Client: The target is a cupin from Corynebacterium, possibly a single domain: MDNLDTKARDLLAKAINSAHGRAAKIIINEGHLRQTAIALAKGTETSEHNAPKCESVLVLMGEIAIGDAIVGEGEFFVPDADRRTVTANEHSVYLLTTVV

The starting design is a 65-residue minibinder: SERERKERLTRETRRLLAEAKRIAPNREAVIAAEQIVNIILAQGPDVEIDDLKQLIKMLREVLAQ

Folding the sequences together gives this model.
């Protein structure tokens, strides 16, 4: 059994040490379920594609902005269909869940 | 060697992404996959073999749609 906090901190360290302030790890990719952990160094931006009907974002650490929404640690967000920029207001890790 | 294996898997990942972009069977799925591919491959030589295998699996699923 892995410690989620430790795994998130390790991924964030990779993001901070990367040239673009980003790191990702596919956690689950089975059948119709995909979960991807994404870490962003503070101030980093990335694109979020249009959300599939069942896509969700869970913030594990920090705080991100997705369009007009501010999503903090422990909060869930279901993005709208439109493409959105994700910006890290703090060093952040979030879990993206997608039904494929 | 492990470095050579990483290089082969990285080339395959890029090839599959290019094919997915050309065929575009599900445009939103391709855009999402490209974002994840770009983030992981930006690690360069520090990328893990298992992550590369997962990217290839993901891209094959995108191409099958």
């Amino acid at each position: 059994m892995d410690n989620l906090d430790t795994k998130a901190r390790d991924l964030l360290a990779k993001a901070i040490n990367s040239a673009h302030g980003r790191a990702a790890k596919i956690i689950i990719n089975e059948g119709h379920l995909r979960q991807t952990a994404i870490a962003l160094a503070k101030g980093t931006e990335t694109s979020e594609h249009n959300a599939p009907k069942c896509e969700s974002v869970l913030v594990l650490m920090g705080e991100i902005a997705i369009g007009d929404a501010i999503v903090g640690e422990g909060e869930f967000f279901v993005p709208d269909a439109d493409r959105r920029t994700v910006t890290a207001n703090e060093h952040s890790v979030y879990l993206l869940t997608t039904v494929v | 060697s492990e470095r050579e294996r990483k290089e082969r898997l990285t080339r395959e990942t890029r090839r599959l992404l290019a094919e997915a972009k050309r065929i575009a069977p599900n445009r939103e799925a391709v855009i999402a996959a490209e974002q994840i591919v770009n983030i992981i491959l930006a690690q360069g030589p520090d990328v893990e073999i298992d992550d590369l295998k997962q990217l290839i699996k993901m891209l094959r699923e995108v191409l099958a749609q």

Where does it sit?

Consultant: Its second and third helices lie against the target's strands. Binder I36, I39, I40 and M58 cover a patch including target A24, I26 and T36, while binder E48, D51 and E61 form salt bridges with target K14, K25 and R34. Every structure and outcome here is a computed prediction, untested by experiment. Each mutant is compared with the parent sequence, meaning the best design so far.

Client: Binder D51 pairs with target K25, and binder Q65 grazes target V100. Do D51N and Q65I make a better or a worse binder?

Consultant: A far worse one, by prediction, with no reliable placement on the target. Asparagine keeps aspartate's shape but lacks the charge, so losing the salt bridge is a plausible cause, though Q65I may contribute.

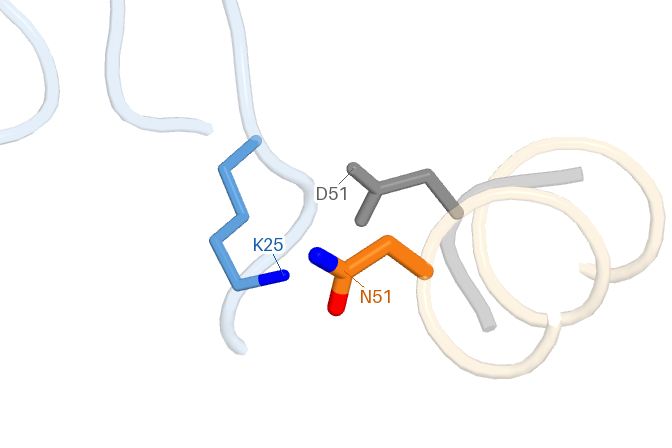
D51N beside target K25, with the mutant laid onto the parent's pose; in close-ups, old side chains are gray, new ones orange and target residues blue. Each close-up shows one of several predicted models, with close polar atoms joined by dashes; only those that persist from model to model count as bonds in the text.

Client: Binder Q43 brushes target K14 and A24, and binder E48 bridges target K14 and K25. Do Q43R and E48Q improve or worsen binding?

Consultant: They are predicted to worsen it, and the pose becomes uncertain. Removing an acid and adding a base probably both suit these lysines poorly.

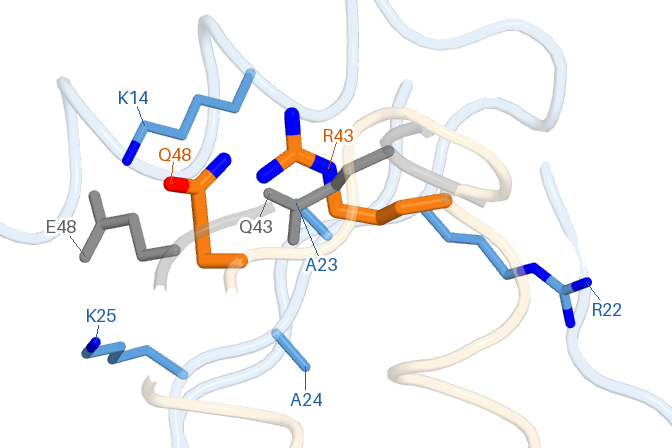
Q43R and E48Q near target K14, R22, A23, A24 and K25.

Client: Binder I36 rests on target I26 and T36, and binder L55 just reaches target I26. How would you categorise I36L with L55M?

Consultant: Affinity-neutral in the model. Both new residues keep the old contacts, so this patch seems to accept similar hydrophobic side chains.

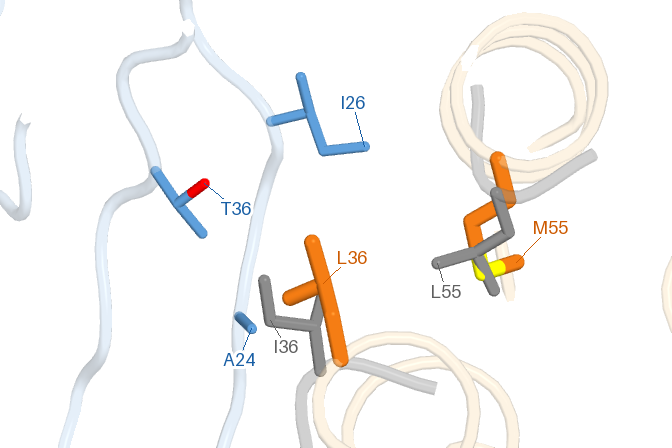
I36L and L55M by target A24, I26 and T36.

Client: E48Y and D51K replace the binder acids facing target K14 and K25. Is binding lower or higher?

Consultant: Much lower, as predicted, and no dependable pose emerges. Tyrosine cannot form a salt bridge, and the new lysine would likely repel target K25.

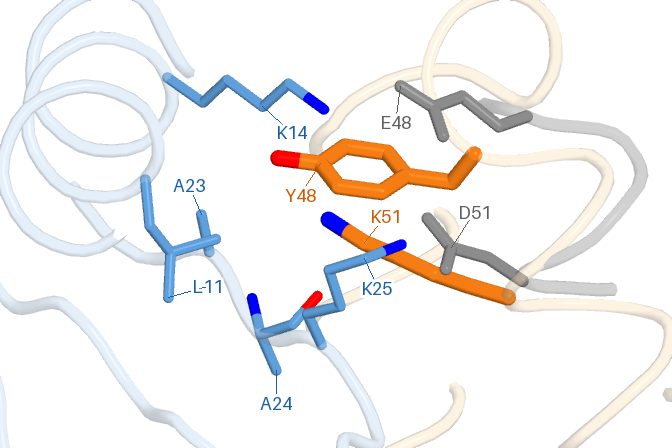
E48Y and D51K near target K14 and K25, with the mutant laid onto the parent's pose.

Client: Binder R27 has no lasting target contact, and binder E61 pairs with target R34. Do R27Q and E61Q improve binding, or are they a liability?

Consultant: They improve predicted binding, and this mutant becomes the parent sequence. Binder Q61 hydrogen-bonds to target N29 and R34, binder Q27 stays clear, and binder I36 leaves target I26. The amide may compensate for the lost salt bridge, but neither replacement can be credited alone.

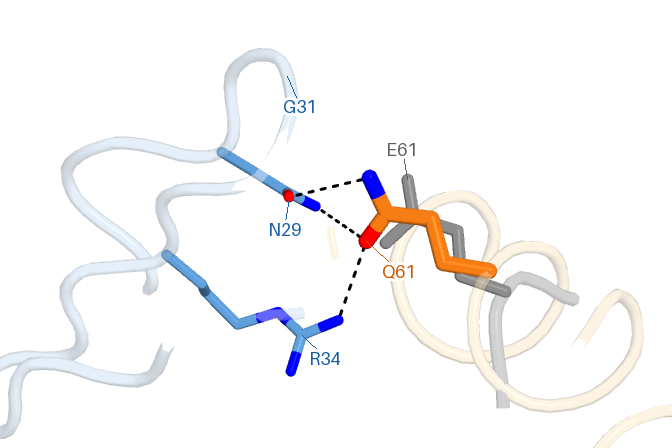
E61Q with target N29, G31 and R34.

Client: R5E, E19K and R60K change binder residues with no persistent target contact. A better or a worse binder?

Consultant: A better one in the model, so all three enter the parent sequence. They still make no steady contact, but the pose shifts. Binder A29 and A32 gain target V100, binder I36 trades target T36 for R34, and binder I39 leaves target R22 and A23. Any effect of the replacements looks indirect.

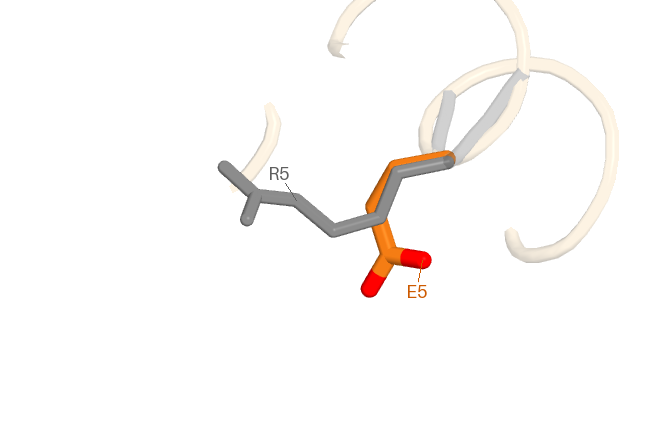
R5E, with the old binder laid onto the new pose and no target residue close enough to draw.

Client: Binder R3 is off the interface, E28 skims target K53, and N38 lies against target H49. Do R3E, E28Q and N38D improve or worsen binding?

Consultant: Neither; the prediction looks neutral, and the parent sequence stays. Binder E3 remains clear and Q28 still skims target K53. Binder D38 loses target H49, while binder Q54 settles against target N29. The histidine contact appears dispensable.

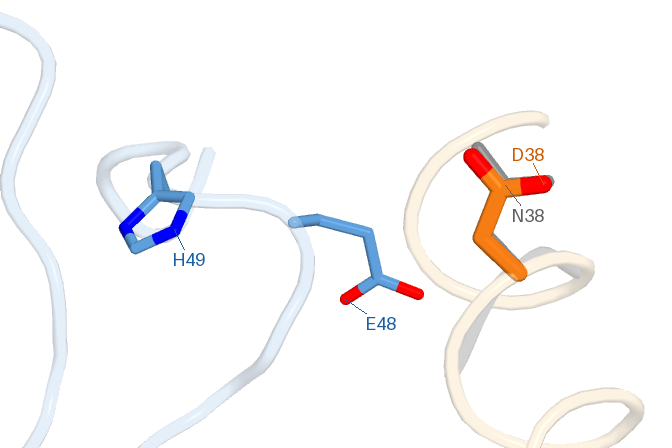
N38D near target E48 and H49.

Client: Binder E28 is at the edge of target K53, D51 meets target K25 and I26, and Q61 hydrogen-bonds to target R34. Categorise E28Y, D51S and Q61E.

Consultant: Strongly affinity-reducing, by prediction. Binder Y28 leans on target K53 and binder E61 bridges target R34, but binder S51 only grazes target I26. Binder D46 also loses its backbone hydrogen bond to target K14. Losing the K25 salt bridge is the likeliest cause, since every mutant lacking D51 has fared badly.

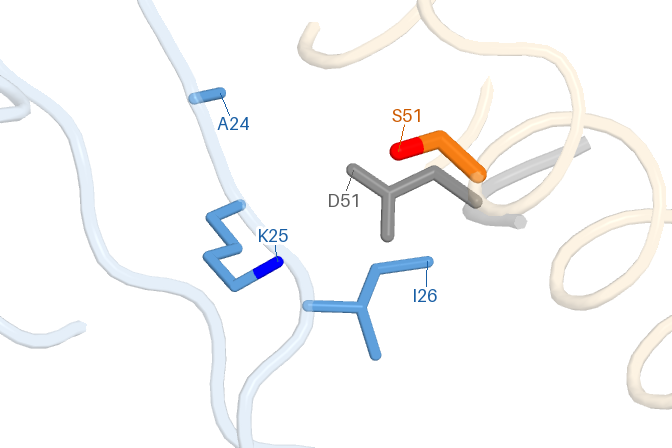
D51S with target A24, K25 and I26.

Client: Binder I23 and P25 are away from the target, and Q61 bonds to target R34. Is binding lower or higher after I23T, P25A and Q61E?

Consultant: The model puts it far lower. Binder E61 bridges target R34, but the pose moves, binder A29 and A32 lose target V100, and binder E28 approaches the like-charged target D82. Binder T23 and A25 make no steady contact, though a polar threonine could weaken the binder's own packing.

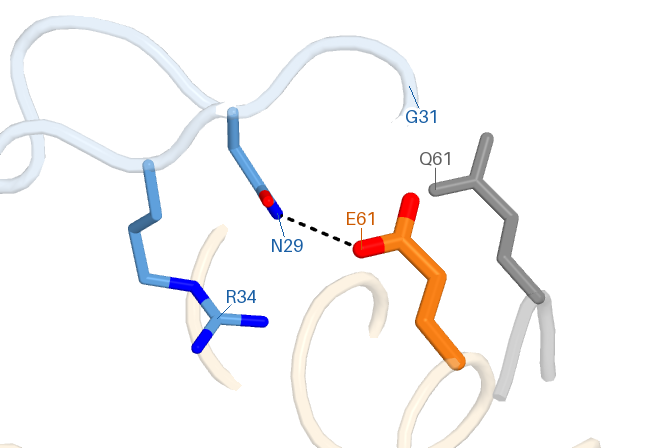
Q61E beside target N29, G31 and R34.

Client: Binder E28 lightly touches target K53, A29 sits against target V100, and M58 against target R34. Are E28Q, A29L and M58L an improvement or a liability?

Consultant: A severe predicted liability, leaving no trustworthy pose. E28Q appears in an earlier neutral mutant, so suspicion falls on the leucines. One may crowd the space where alanine fits, and the other may lack methionine's reach.

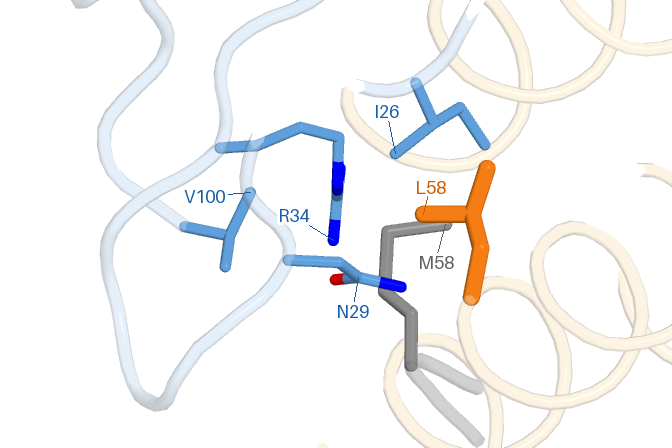
M58L among target I26, N29, R34 and V100.

Client: Binder I31 contacts target P52, and M58 contacts target R34. Do I31L and M58W give a better or a worse binder?

Consultant: Neither; it stays comparable in the model and is not carried forward. Binder W58 covers target I26 and R34, while binder L31 only brushes target P52 and R83. Binder I36 and I39 regain earlier contacts as A29 and A32 leave target V100. There seems to be room for tryptophan, with gains and losses balancing.

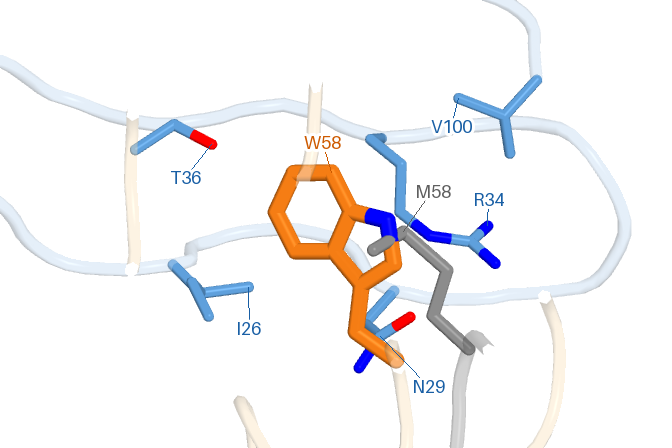
M58W with target I26, N29, R34, T36 and V100.

Client: Binder E28 grazes target K53, and binder K57 grazes target N29 and E30. Do E28N and K57I improve or worsen binding?

Consultant: They worsen predicted binding greatly. Binder N28 moves onto target P52, binder I57 hardly reaches target N29, and the shifted pose takes binder A29 and A32 off target V100. Isoleucine may suit this polar edge poorly, though such light contacts hardly explain so large a drop.

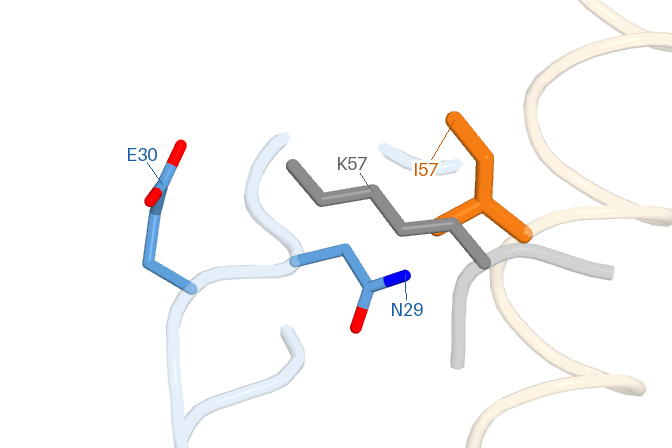
K57I near target N29 and E30.

Client: Binder Q35 hydrogen-bonds to target E55, and M58 lies along target R34. Which category fits Q35E with M58F?

Consultant: Strongly affinity-reducing in the model. Binder F58 keeps target R34, but binder E35 loses the hydrogen bond and only skims target T46, N50, A51 and P52. Binder A29 and A32 again lose target V100. Glutamate cannot donate a hydrogen bond as glutamine does, and target E55 probably repels it.

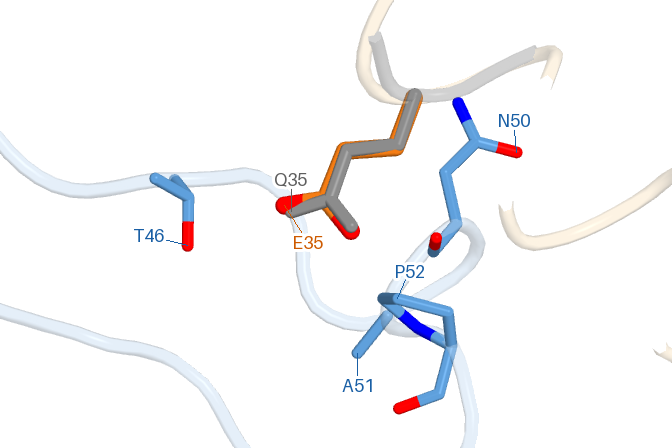
Q35E near target T46, N50, A51 and P52, with the old binder laid onto the new pose.

Client: Binder I36 meets target R34 and T98, I39 meets target I38, and K57 brushes target N29 and E30. Is binding lower or higher with I36V, I39V and K57L?

Consultant: Lower, the model predicts. Binder V39 keeps target I38, but V36 makes only glancing contacts, L57 has none that last, and binder Q54 loses its backbone hydrogen bond to target N29. Valine may be too short at 36, where leucine is tolerated, though K57L could also matter.

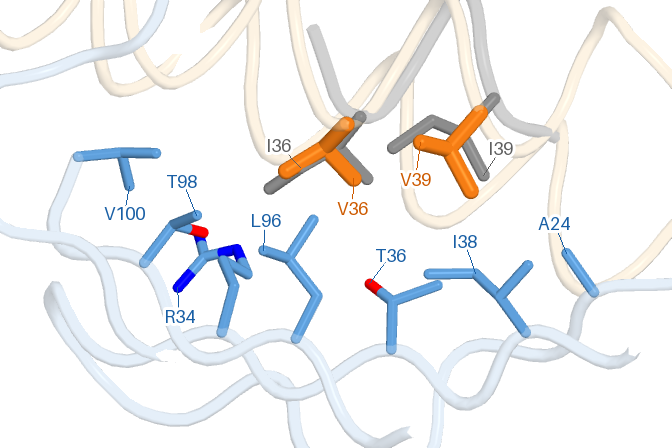
I36V and I39V among target A24, R34, T36, I38, L96, T98 and V100.

Client: Binder T13 and P25 have no steady target contact, and Q61 bonds to target R34. Do T13I, P25A and Q61E improve binding, or are they a liability?

Consultant: They improve predicted binding, giving a new parent sequence. Binder E61 bridges target R34, binder E28 and K57 bond to the backbone at target K53 and N29 respectively, and binder V62 reaches target V100. Binder I36 loses target T98. P25A and Q61E also occur in the poor I23T mutant, so the contrast points to I23T harming, T13I helping, or both. Neither position contacts the target, which suggests effects within the binder.

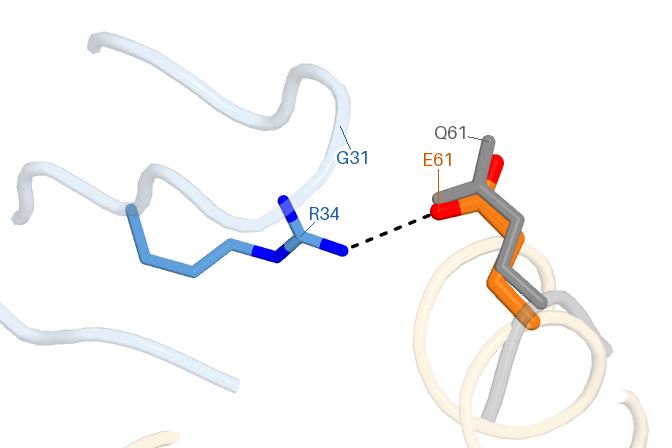
Q61E with target G31 and R34.

Client: Binder E28 bonds to the backbone of target K53, Q35 meets target P52 and E55, and L55 rests on target I26. Do E28D, Q35W and L55M make a better or a worse binder?

Consultant: A worse one, by prediction. Binder W35 spreads from target E48 through P52 and onto R84 and L96, but gives up the bond to target E55. The shorter binder D28 loses target K53, M55 only brushes target I26, and binder I31 leaves target P52. Broader contact apparently fails to replace specific hydrogen bonds.

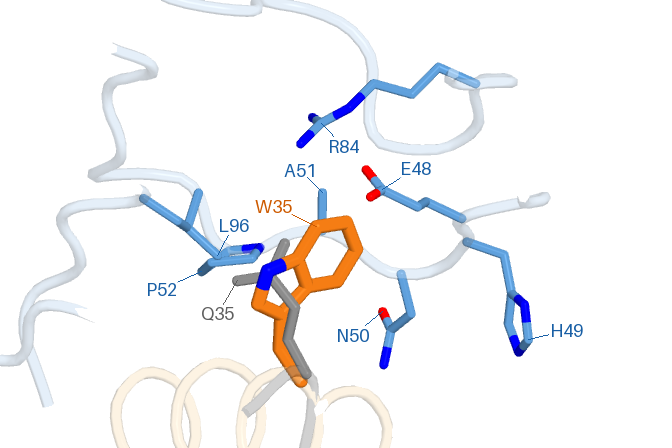
Q35W with target E48, H49, N50, A51, P52, R84 and L96.

Client: Which design comes out best overall?

Consultant: The parent sequence carrying R5E, T13I, E19K, P25A, R27Q and R60K, with position 61 back to glutamate. It is predicted to bind far better than the start, with a confidently modelled interface, although none of those six residues steadily contacts the target.

Its sequence is: SEREEKERLTREIRRLLAKAKRIAANQEAVIAAEQIVNIILAQGPDVEIDDLKQLIKMLKEVLAQ

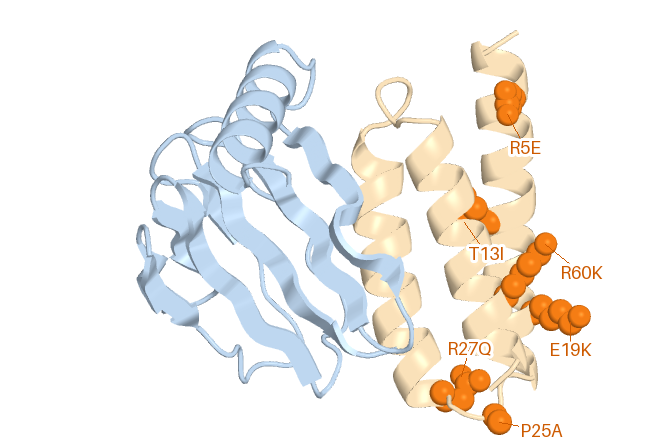
The final complex, with the target pale blue, the binder pale orange and side chains differing from the start as orange spheres.

Client: So what does this target want from a binder?

Consultant: The predictions most clearly favor acids at binder 48 and 51, facing target K14 and K25, with D50 alongside. They favor glutamine at binder 35 for target E55, and glutamate or glutamine at binder 61 for target R34, and likewise at 28 near target K53. Sizeable hydrophobic residues at binder 36, 39, 40, 55 and 58 cover the strands, while alanines at 29 and 32 fit against target V100, and Q54 and K57 bond to target N29.

Most replacements come in groups, so individual blame is tentative. Still, the predictions argue against neutral or positive residues at binder 48 and 51, an acid or bulky ring at 35, a shorter residue at 28 or 36, extra bulk at 29, and hydrophobic residues at 57.